Antibody Fv variants against Streptomyces nucleoside 2-deoxyribosyltransferase

The target, nucleoside 2-deoxyribosyltransferase: MSQIKVLLVGGPSFFPPEERVQFTASLTEKIKHRFGAGYEHFLHEGEYEKLDGDDIPVFVWKTRTAIAE

The starting Fv, numbered sequentially along each chain: VH: QVQLVQSGAEVKKPGASVKVSCKASGYTFTGYSMHWVRQAPGQGLEWVGWIDPRAGQAFYAQKFRGRVTMTRDTSISTAYMELSRLRSDDTAVYYCARRWRDGGRIIKALDPWGRGTLVTVSS VL: QAVLTQPPSVSGAPGQRVTISCTGSSSYIGDDSPFHWYQQLPGTAPKLLIYENNKRFSGVPDRFSGSKSGTSASLAITGLQAEDEADYYCQSFISDSGVFVFGGGTQLTVL

A model of the two together, with the target as the first chain:
Amino acid sequence: MSQIKVLLVGGPSFFPPEERVQFTASLTEKIKHRFGAGYEHFLHEGEYEKLDGDDIPVFVWKTRTAIAE
Amino acid sequence: QVQLVQSGAEVKKPGASVKVSCKASGYTFTGYSMHWVRQAPGQGLEWVGWIDPRAGQAFYAQKFRGRVTMTRDTSISTAYMELSRLRSDDTAVYYCARRWRDGGRIIKALDPWGRGTLVTVSS
Amino acid sequence: QAVLTQPPSVSGAPGQRVTISCTGSSSYIGDDSPFHWYQQLPGTAPKLLIYENNKRFSGVPDRFSGSKSGTSASLAITGLQAEDEADYYCQSFISDSGVFVFGGGTQLTVL
């Protein structure tokens, strides 16, 4: 169970908008999100966006890794 | 107009600490990460780290972990960088710089920059 | 081992074209890691010049252009002017991390 609502930004343009809102227990841990045959990796870097009147933390896309490992 | 105004030059002895300030105006201080970059005389730019001005947590480049502390005071829109156990090779201009956005889109680049704070460490 | 390598200096006469290279280490710089460029005039703070490989920052003349090939980037300046004499830094980030990295800088001299 996570306590912090966050917004994932960047990465593939076809990344589903409904999966861009996530919940996490920590702003200092990477979010590794399964998408297709791999993982999209996101980090919080001290940026915020307004969503529904609230300022929520942003996690910015960094890279993709394959599952085959 | 976005501005970053830094504290004045400092002269320190080896082993001391220095705390540089960066006062922001013209934007929502708590919405953007604040970065610190230093430049030794005649040398290139070296990234020190960033602070999340809302949450107050920071991320430091490996080289500076254990000696640098980044803080802020949101009531006066001011970020701080403190470097401890100073050595002569810490002599540098220390810049604050804000994370850049292009039309709201977060770019992994920095603009604007403060004018810099010269810290001189002399034995 | 430098992550981003730039020539220490380049020079050109007024009106000429110069290029400044930025060679990224493939161990650290991903194929999709964007490059940014800063201009630092003597005695001043750096200013963002080019971002996301080839986009000019507001107010930058179109004689400045950027490009990327794989993990390396290039800044080109055409119609060189005396006011272009400055230090130029490329910047990117280390993939899979949040670590910003700068090239060592290139001193441009206008002859």

All structures and binding outcomes here are computed predictions, not measurements.

1. Q: The starting Fv is our template, the design to beat. Its VH Gly31 makes a backbone-to-backbone hydrogen bond with target Tyr48. Is VH glycine 31 to leucine an improvement or a regression? A: Neither; predicted binding is on par, and the template stays. Leucine keeps the bond and rests against target Tyr48 and Asp55, but salt bridges lost at VH Arg99 and Lys108 may offset the gain.

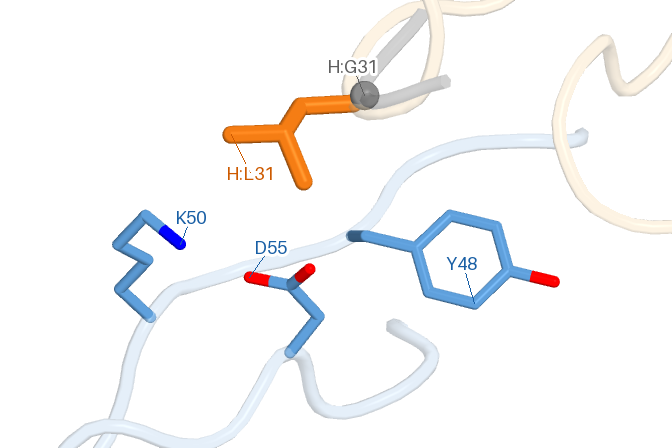
VH glycine 31 to leucine, with the old residue gray, the new one orange, and target Tyr48, Lys50 and Asp55 blue. Dashes in these pictures mark polar contacts in a single prediction; the description keeps to bonds found in a majority of the models.

2. Q: VH Ala55 grazes target Leu27 and Tyr48. Is the effect of VH alanine 55 to lysine on affinity positive, negative, or null? A: Negative, by prediction. No reliable bound structure emerges; perhaps a long, charged side chain suits these largely nonpolar neighbors poorly.

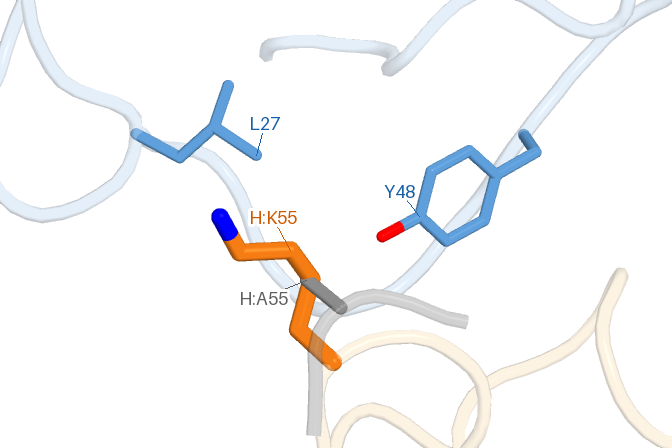
VH alanine 55 to lysine, beside target Leu27 and Tyr48.

3. Q: Now pair VH glycine 31 to leucine with VH arginine 54 to lysine. The glycine bonds to target Tyr48, while the arginine lies against that residue and forms a salt bridge with target Asp55. Does the binder become less sticky? A: No, it is predicted to be far stickier, and this candidate becomes the template. Leucine again adds packing on target Tyr48 and Asp55. Since it was neutral alone, lysine appears to make the difference in its company. The contacts do not explain why, as lysine keeps arginine's partners.

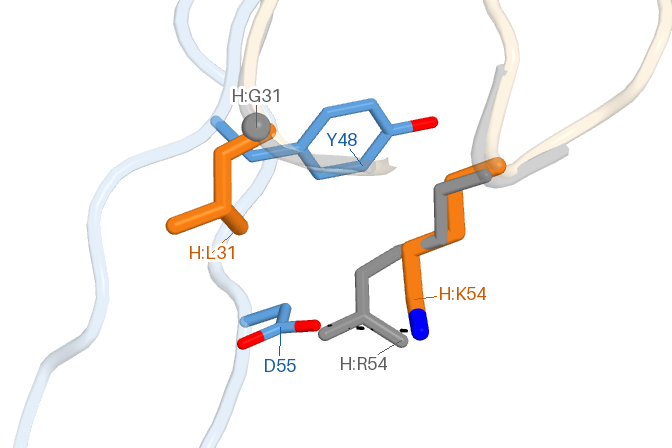
VH glycine 31 to leucine and arginine 54 to lysine, beside target Tyr48 and Asp55.

4. Q: VH Lys54 contacts target Tyr48 and Asp55, and VH Gln57 brushes target Leu27, Thr28 and His44. Give me a call on VH lysine 54 to arginine with VH glutamine 57 to glutamate: keep, cut, or indifferent? A: Cut; modelled binding worsens greatly. Arginine keeps the same partners, and glutamate skims only target Leu27 and Thr28. Undoing the lysine could account for the loss, so glutamate's share is unclear.

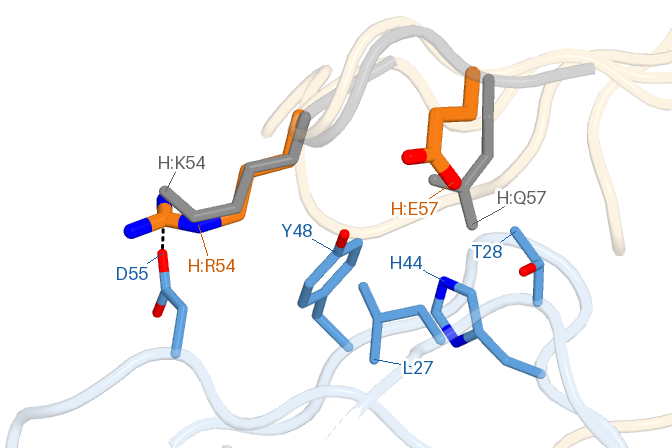
VH lysine 54 to arginine and glutamine 57 to glutamate, near target Leu27, Thr28, Tyr48 and Asp55.

5. Q: VH Leu31 rests on target Tyr48 and Asp55, while VH Tyr32 hardly reaches target Gly46 and Glu47. Is binding preserved with VH leucine 31 to asparagine and VH tyrosine 32 to arginine? A: Yes, essentially preserved in the prediction; the template stands. Asparagine adds a hydrogen bond to target Asp55 and arginine a salt bridge to target Glu47. VH Lys54 loses its packing on target Asp55, which, with the cost of shedding water, may cancel these gains.

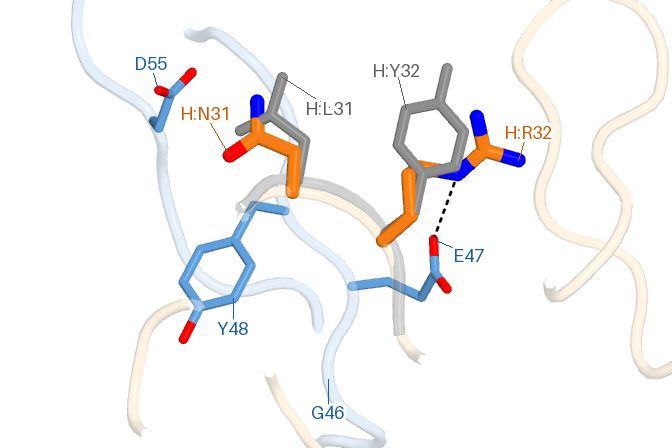
VH leucine 31 to asparagine and tyrosine 32 to arginine, near target Glu47, Tyr48 and Asp55.

6. Q: VH Lys54 pairs with target Asp55, and VH Arg99 pairs with target Glu45 while leaning on Glu47. Is VH lysine 54 to arginine plus VH arginine 99 to glutamine an improvement or a regression? A: A large predicted regression, with no dependable pose. Glutamine cannot form a salt bridge, but the change at VH 54 may suffice to explain the drop.

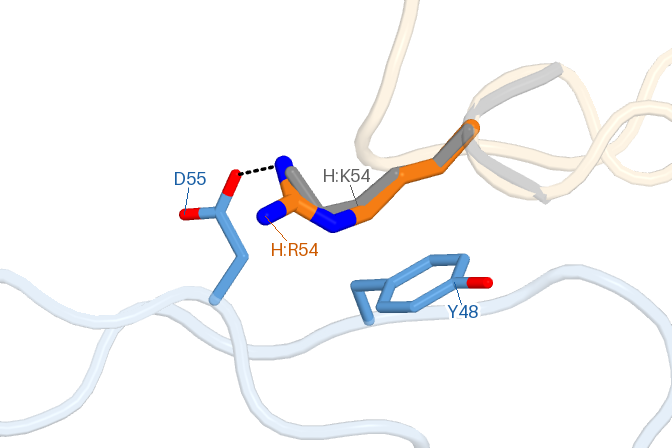
VH lysine 54 to arginine, beside target Tyr48 and Asp55.

7. Q: VH Ile106 sits against target Glu47 and Val58, and VL Gly98 just reaches target Glu45 and Lys62. Is the effect of VH isoleucine 106 to alanine with VL glycine 98 to arginine positive, negative, or null? A: Strongly negative for computed affinity, and the placement is uncertain. Alanine probably gives up packing, and arginine may be repelled by target Lys62; the two effects cannot be separated.

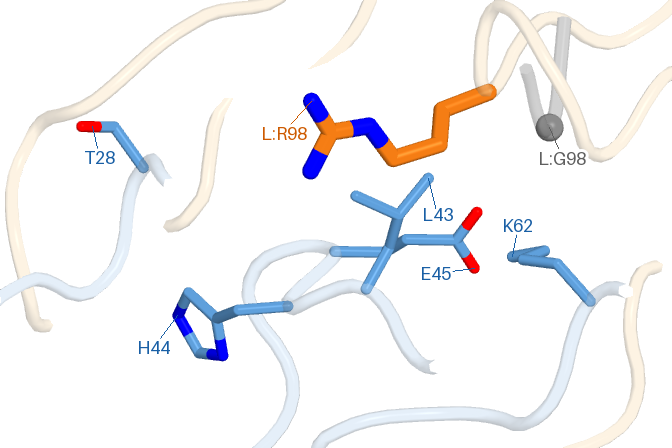
VL glycine 98 to arginine, laid onto the template's pose near target Leu43, Glu45 and Lys62.

8. Q: VH Asp52 hydrogen-bonds to target His44 and Tyr48 and lies against Gly46. With VH aspartate 52 to tyrosine, does the binder become less sticky? A: Yes, far less sticky by prediction. No convincing complex forms, likely because the bulky ring cannot fit where a short carboxylate makes those bonds.

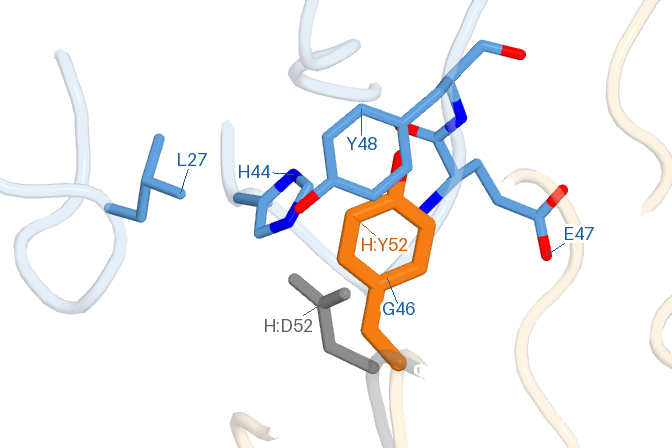
VH aspartate 52 to tyrosine, laid onto the template's pose near target His44, Gly46 and Tyr48.

9. Q: Return to VH Ala55, at the fringe of target Leu27 and Tyr48. What is your call on VH alanine 55 to leucine: keep, cut, or indifferent? A: Cut; expected binding worsens. Leucine touches the same residues just as lightly, so the contacts offer no explanation. With lysine also unfavorable, this position may prefer a small residue.

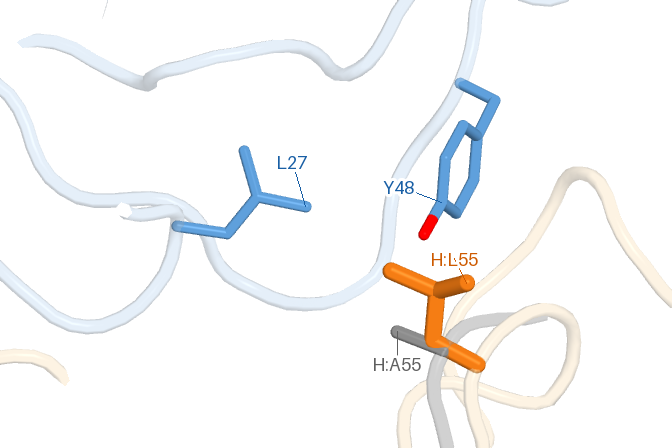
VH alanine 55 to leucine, beside target Leu27 and Tyr48.

10. Q: VH Gln57 brushes target Leu27, Thr28 and His44, while VL Phe93 has no lasting target contact. Is binding preserved with VH glutamine 57 to isoleucine and VL phenylalanine 93 to methionine? A: Preserved and improved, as modelled; both join the template. Isoleucine makes the same faint contacts, and methionine just reaches target Glu45 and Lys62. A nonpolar neighbor may suit target Leu27, but neither substitution can take sole credit.

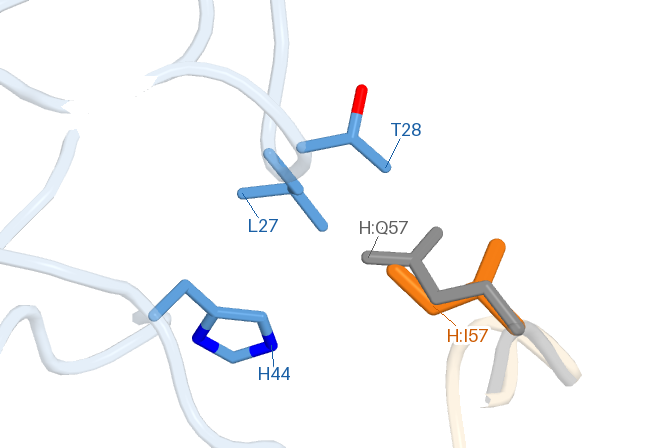
VH glutamine 57 to isoleucine, beside target Leu27, Thr28 and His44.

11. Q: VH Ser33 hydrogen-bonds to target Gly46 and Glu47, and VL Asp32 grazes target Trp61. Is VH serine 33 to glutamine with VL aspartate 32 to isoleucine an improvement or a regression? A: A large regression in predicted binding, with no trustworthy pose. Glutamine may be too long for serine's close approach, though the VL substitution could contribute.

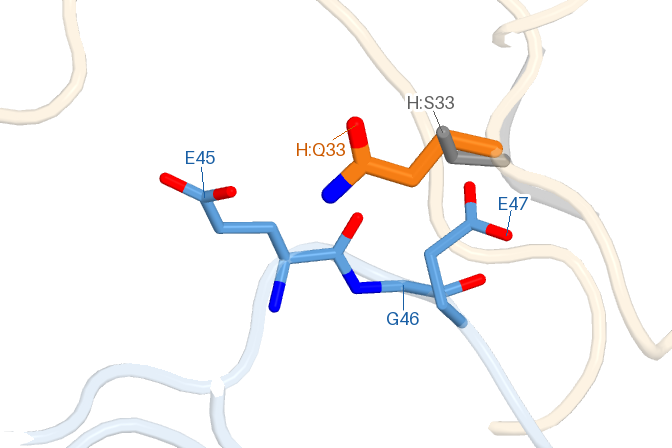
VH serine 33 to glutamine, laid onto the template's pose near target Glu45, Gly46 and Glu47.

12. Q: VH Lys54 meets target Tyr48 and Asp55, and VH Ile106 meets target Glu47 and Val58. Is VH lysine 54 to arginine with VH isoleucine 106 to alanine positive, negative, or null for affinity? A: Strongly negative, as computed, and the bound arrangement is unresolved. Lost packing at VH 106 is plausible, but arginine at VH 54 is already suspect.

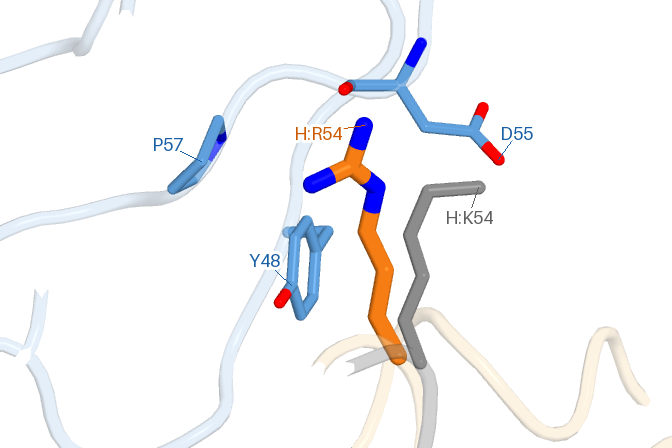
VH lysine 54 to arginine, laid onto the template's pose near target Tyr48, Asp55 and Pro57.

13. Q: VL Gly98 only skims target Leu43, Glu45 and Lys62. With VL glycine 98 to leucine, does the binder become less sticky? A: No, it is predicted to be stickier, and becomes the template. Leucine settles against target Leu43 and Glu45, probably filling space that glycine leaves empty. VH Ile57 now packs against target Leu27 and Thr28, and VH Lys108 gains a salt bridge to target Glu45, although VH Arg101 loses one to target Glu49.

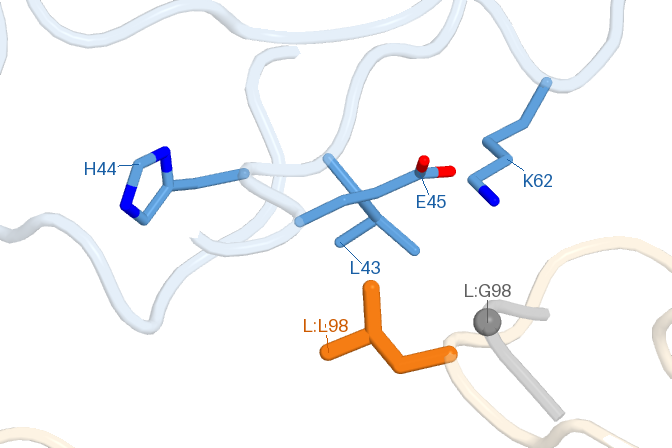
VL glycine 98 to leucine, beside target Leu43, Glu45 and Lys62.

14. Q: VH Ser33 bonds to target Gly46 and Glu47, and VH Pro53 lightly touches that glycine. Do we keep or cut VH serine 33 to threonine with VH proline 53 to glycine, or are we indifferent? A: Cut; modelled binding worsens. Threonine still bonds to target Glu47 but loses the backbone bond to target Gly46, and the new glycine makes no lasting contact. Either crowding by the added methyl or a looser loop could be responsible.

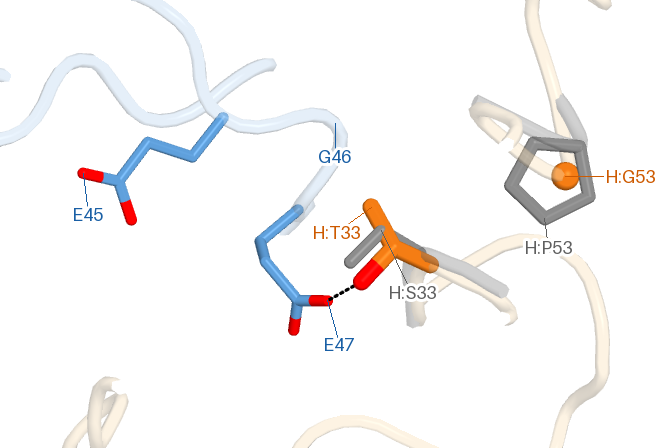
VH serine 33 to threonine and proline 53 to glycine, near target Glu45, Gly46 and Glu47.

15. Q: VH Asp52 bonds to target His44 and Tyr48, while VH Lys108 pairs with target Glu45 near the like-charged target Lys62. Is binding preserved with VH aspartate 52 to alanine and VH lysine 108 to methionine? A: No, predicted binding is greatly reduced. Alanine retains only packing on target Gly46, and methionine lies against target Glu45 and Val60. Packing and relief from repulsion apparently cannot repay the lost hydrogen bonds and salt bridge.

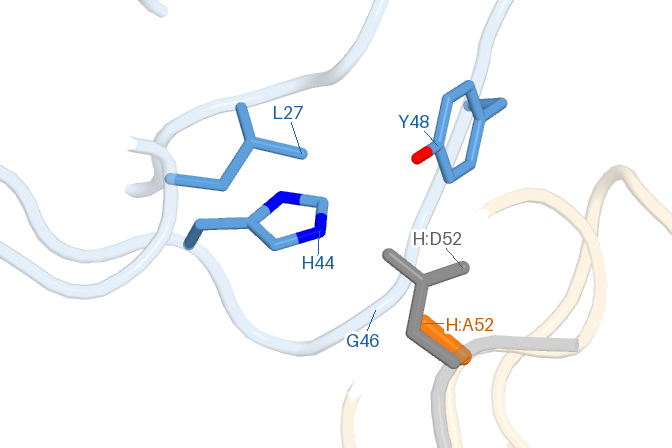
VH aspartate 52 to alanine, beside target His44, Gly46 and Tyr48.

16. Q: VH Ser33 holds target Gly46 and Glu47, and VL Met93 grazes target Glu45 and Lys62. Is VH serine 33 to arginine with VL methionine 93 to leucine an improvement or a regression? A: A large computed regression. Arginine meets target Glu45 and the backbone of target His44, while the new leucine has no stable contact. The pose shifts and VH Leu31 loses target Tyr48 and Asp55, suggesting that arginine is too bulky.

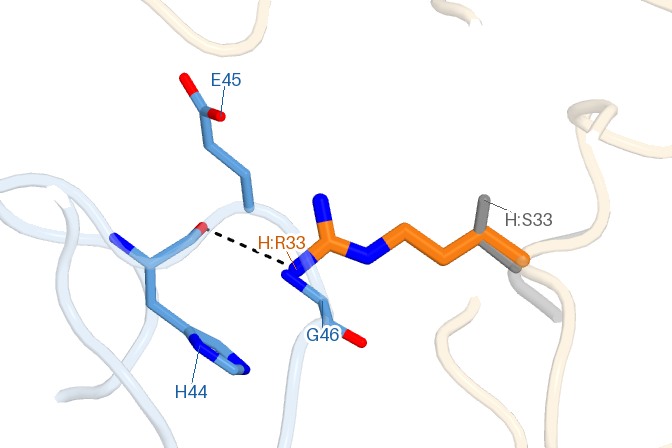
VH serine 33 to arginine near target His44, Glu45 and Gly46, with the template laid onto the new pose.

17. Q: What about VH serine 33 to methionine alone, replacing that same partner of target Gly46 and Glu47: positive, negative, or null? A: Strongly negative for predicted affinity. Methionine merely brushes target Glu45 and Gly46, the hydrogen bonds vanish, and a shifted pose again detaches VH Leu31. This position appears to need a small, polar residue.

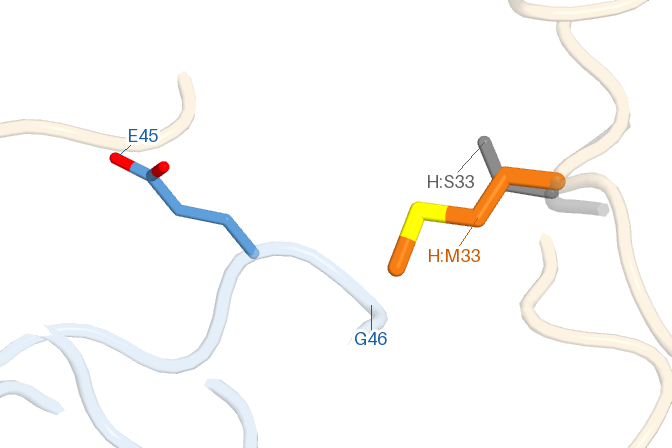
VH serine 33 to methionine near target Glu45 and Gly46, with the template laid onto the new pose.

Candidate 13 is the best overall, with a confidently modelled interface and far better predicted binding than the start. It carries VH Leu31, Lys54 and Ile57 with VL Met93 and Leu98.

Its sequence: VH: QVQLVQSGAEVKKPGASVKVSCKASGYTFTLYSMHWVRQAPGQGLEWVGWIDPKAGIAFYAQKFRGRVTMTRDTSISTAYMELSRLRSDDTAVYYCARRWRDGGRIIKALDPWGRGTLVTVSS VL: QAVLTQPPSVSGAPGQRVTISCTGSSSYIGDDSPFHWYQQLPGTAPKLLIYENNKRFSGVPDRFSGSKSGTSASLAITGLQAEDEADYYCQSMISDSLVFVFGGGTQLTVL

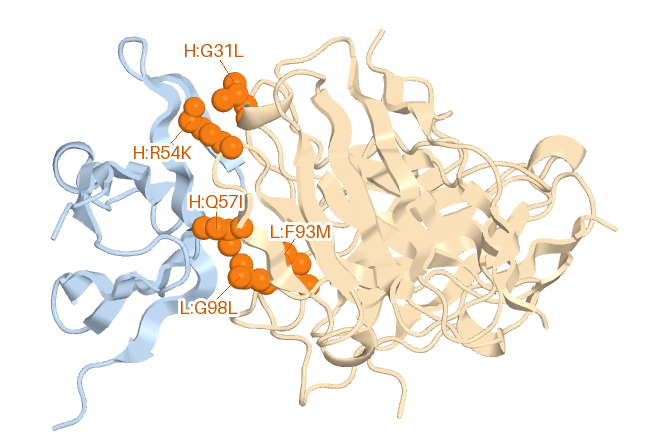
The final complex, with the target pale blue, the binder pale orange, and side chains that differ from the start as orange spheres.

What does this target want? The predictions favor a close fit along its loop and strand from His44 to Tyr48, with small hydrogen-bonding residues at VH Ser33 and Asp52 and aromatic packing from VH Trp50. They favor positive charges facing its acids: VH Arg99 and Lys108 at target Glu45, VH Arg101 at target Glu47, and VH Lys54, accompanied by VH Leu31, at target Asp55. Nonpolar side chains complete the modelled fit, with VL Leu98 on target Leu43, VH Ile57 on target Leu27, and VH Ile106 on target Val58.

The predictions disfavor bulk at VH 33, 52 and 55, and arginine in place of VH Lys54. Paired substitutions that strip hydrogen bonds, charge or packing from VH 52, 99, 106 or 108 also fare badly, though their individual costs remain uncertain.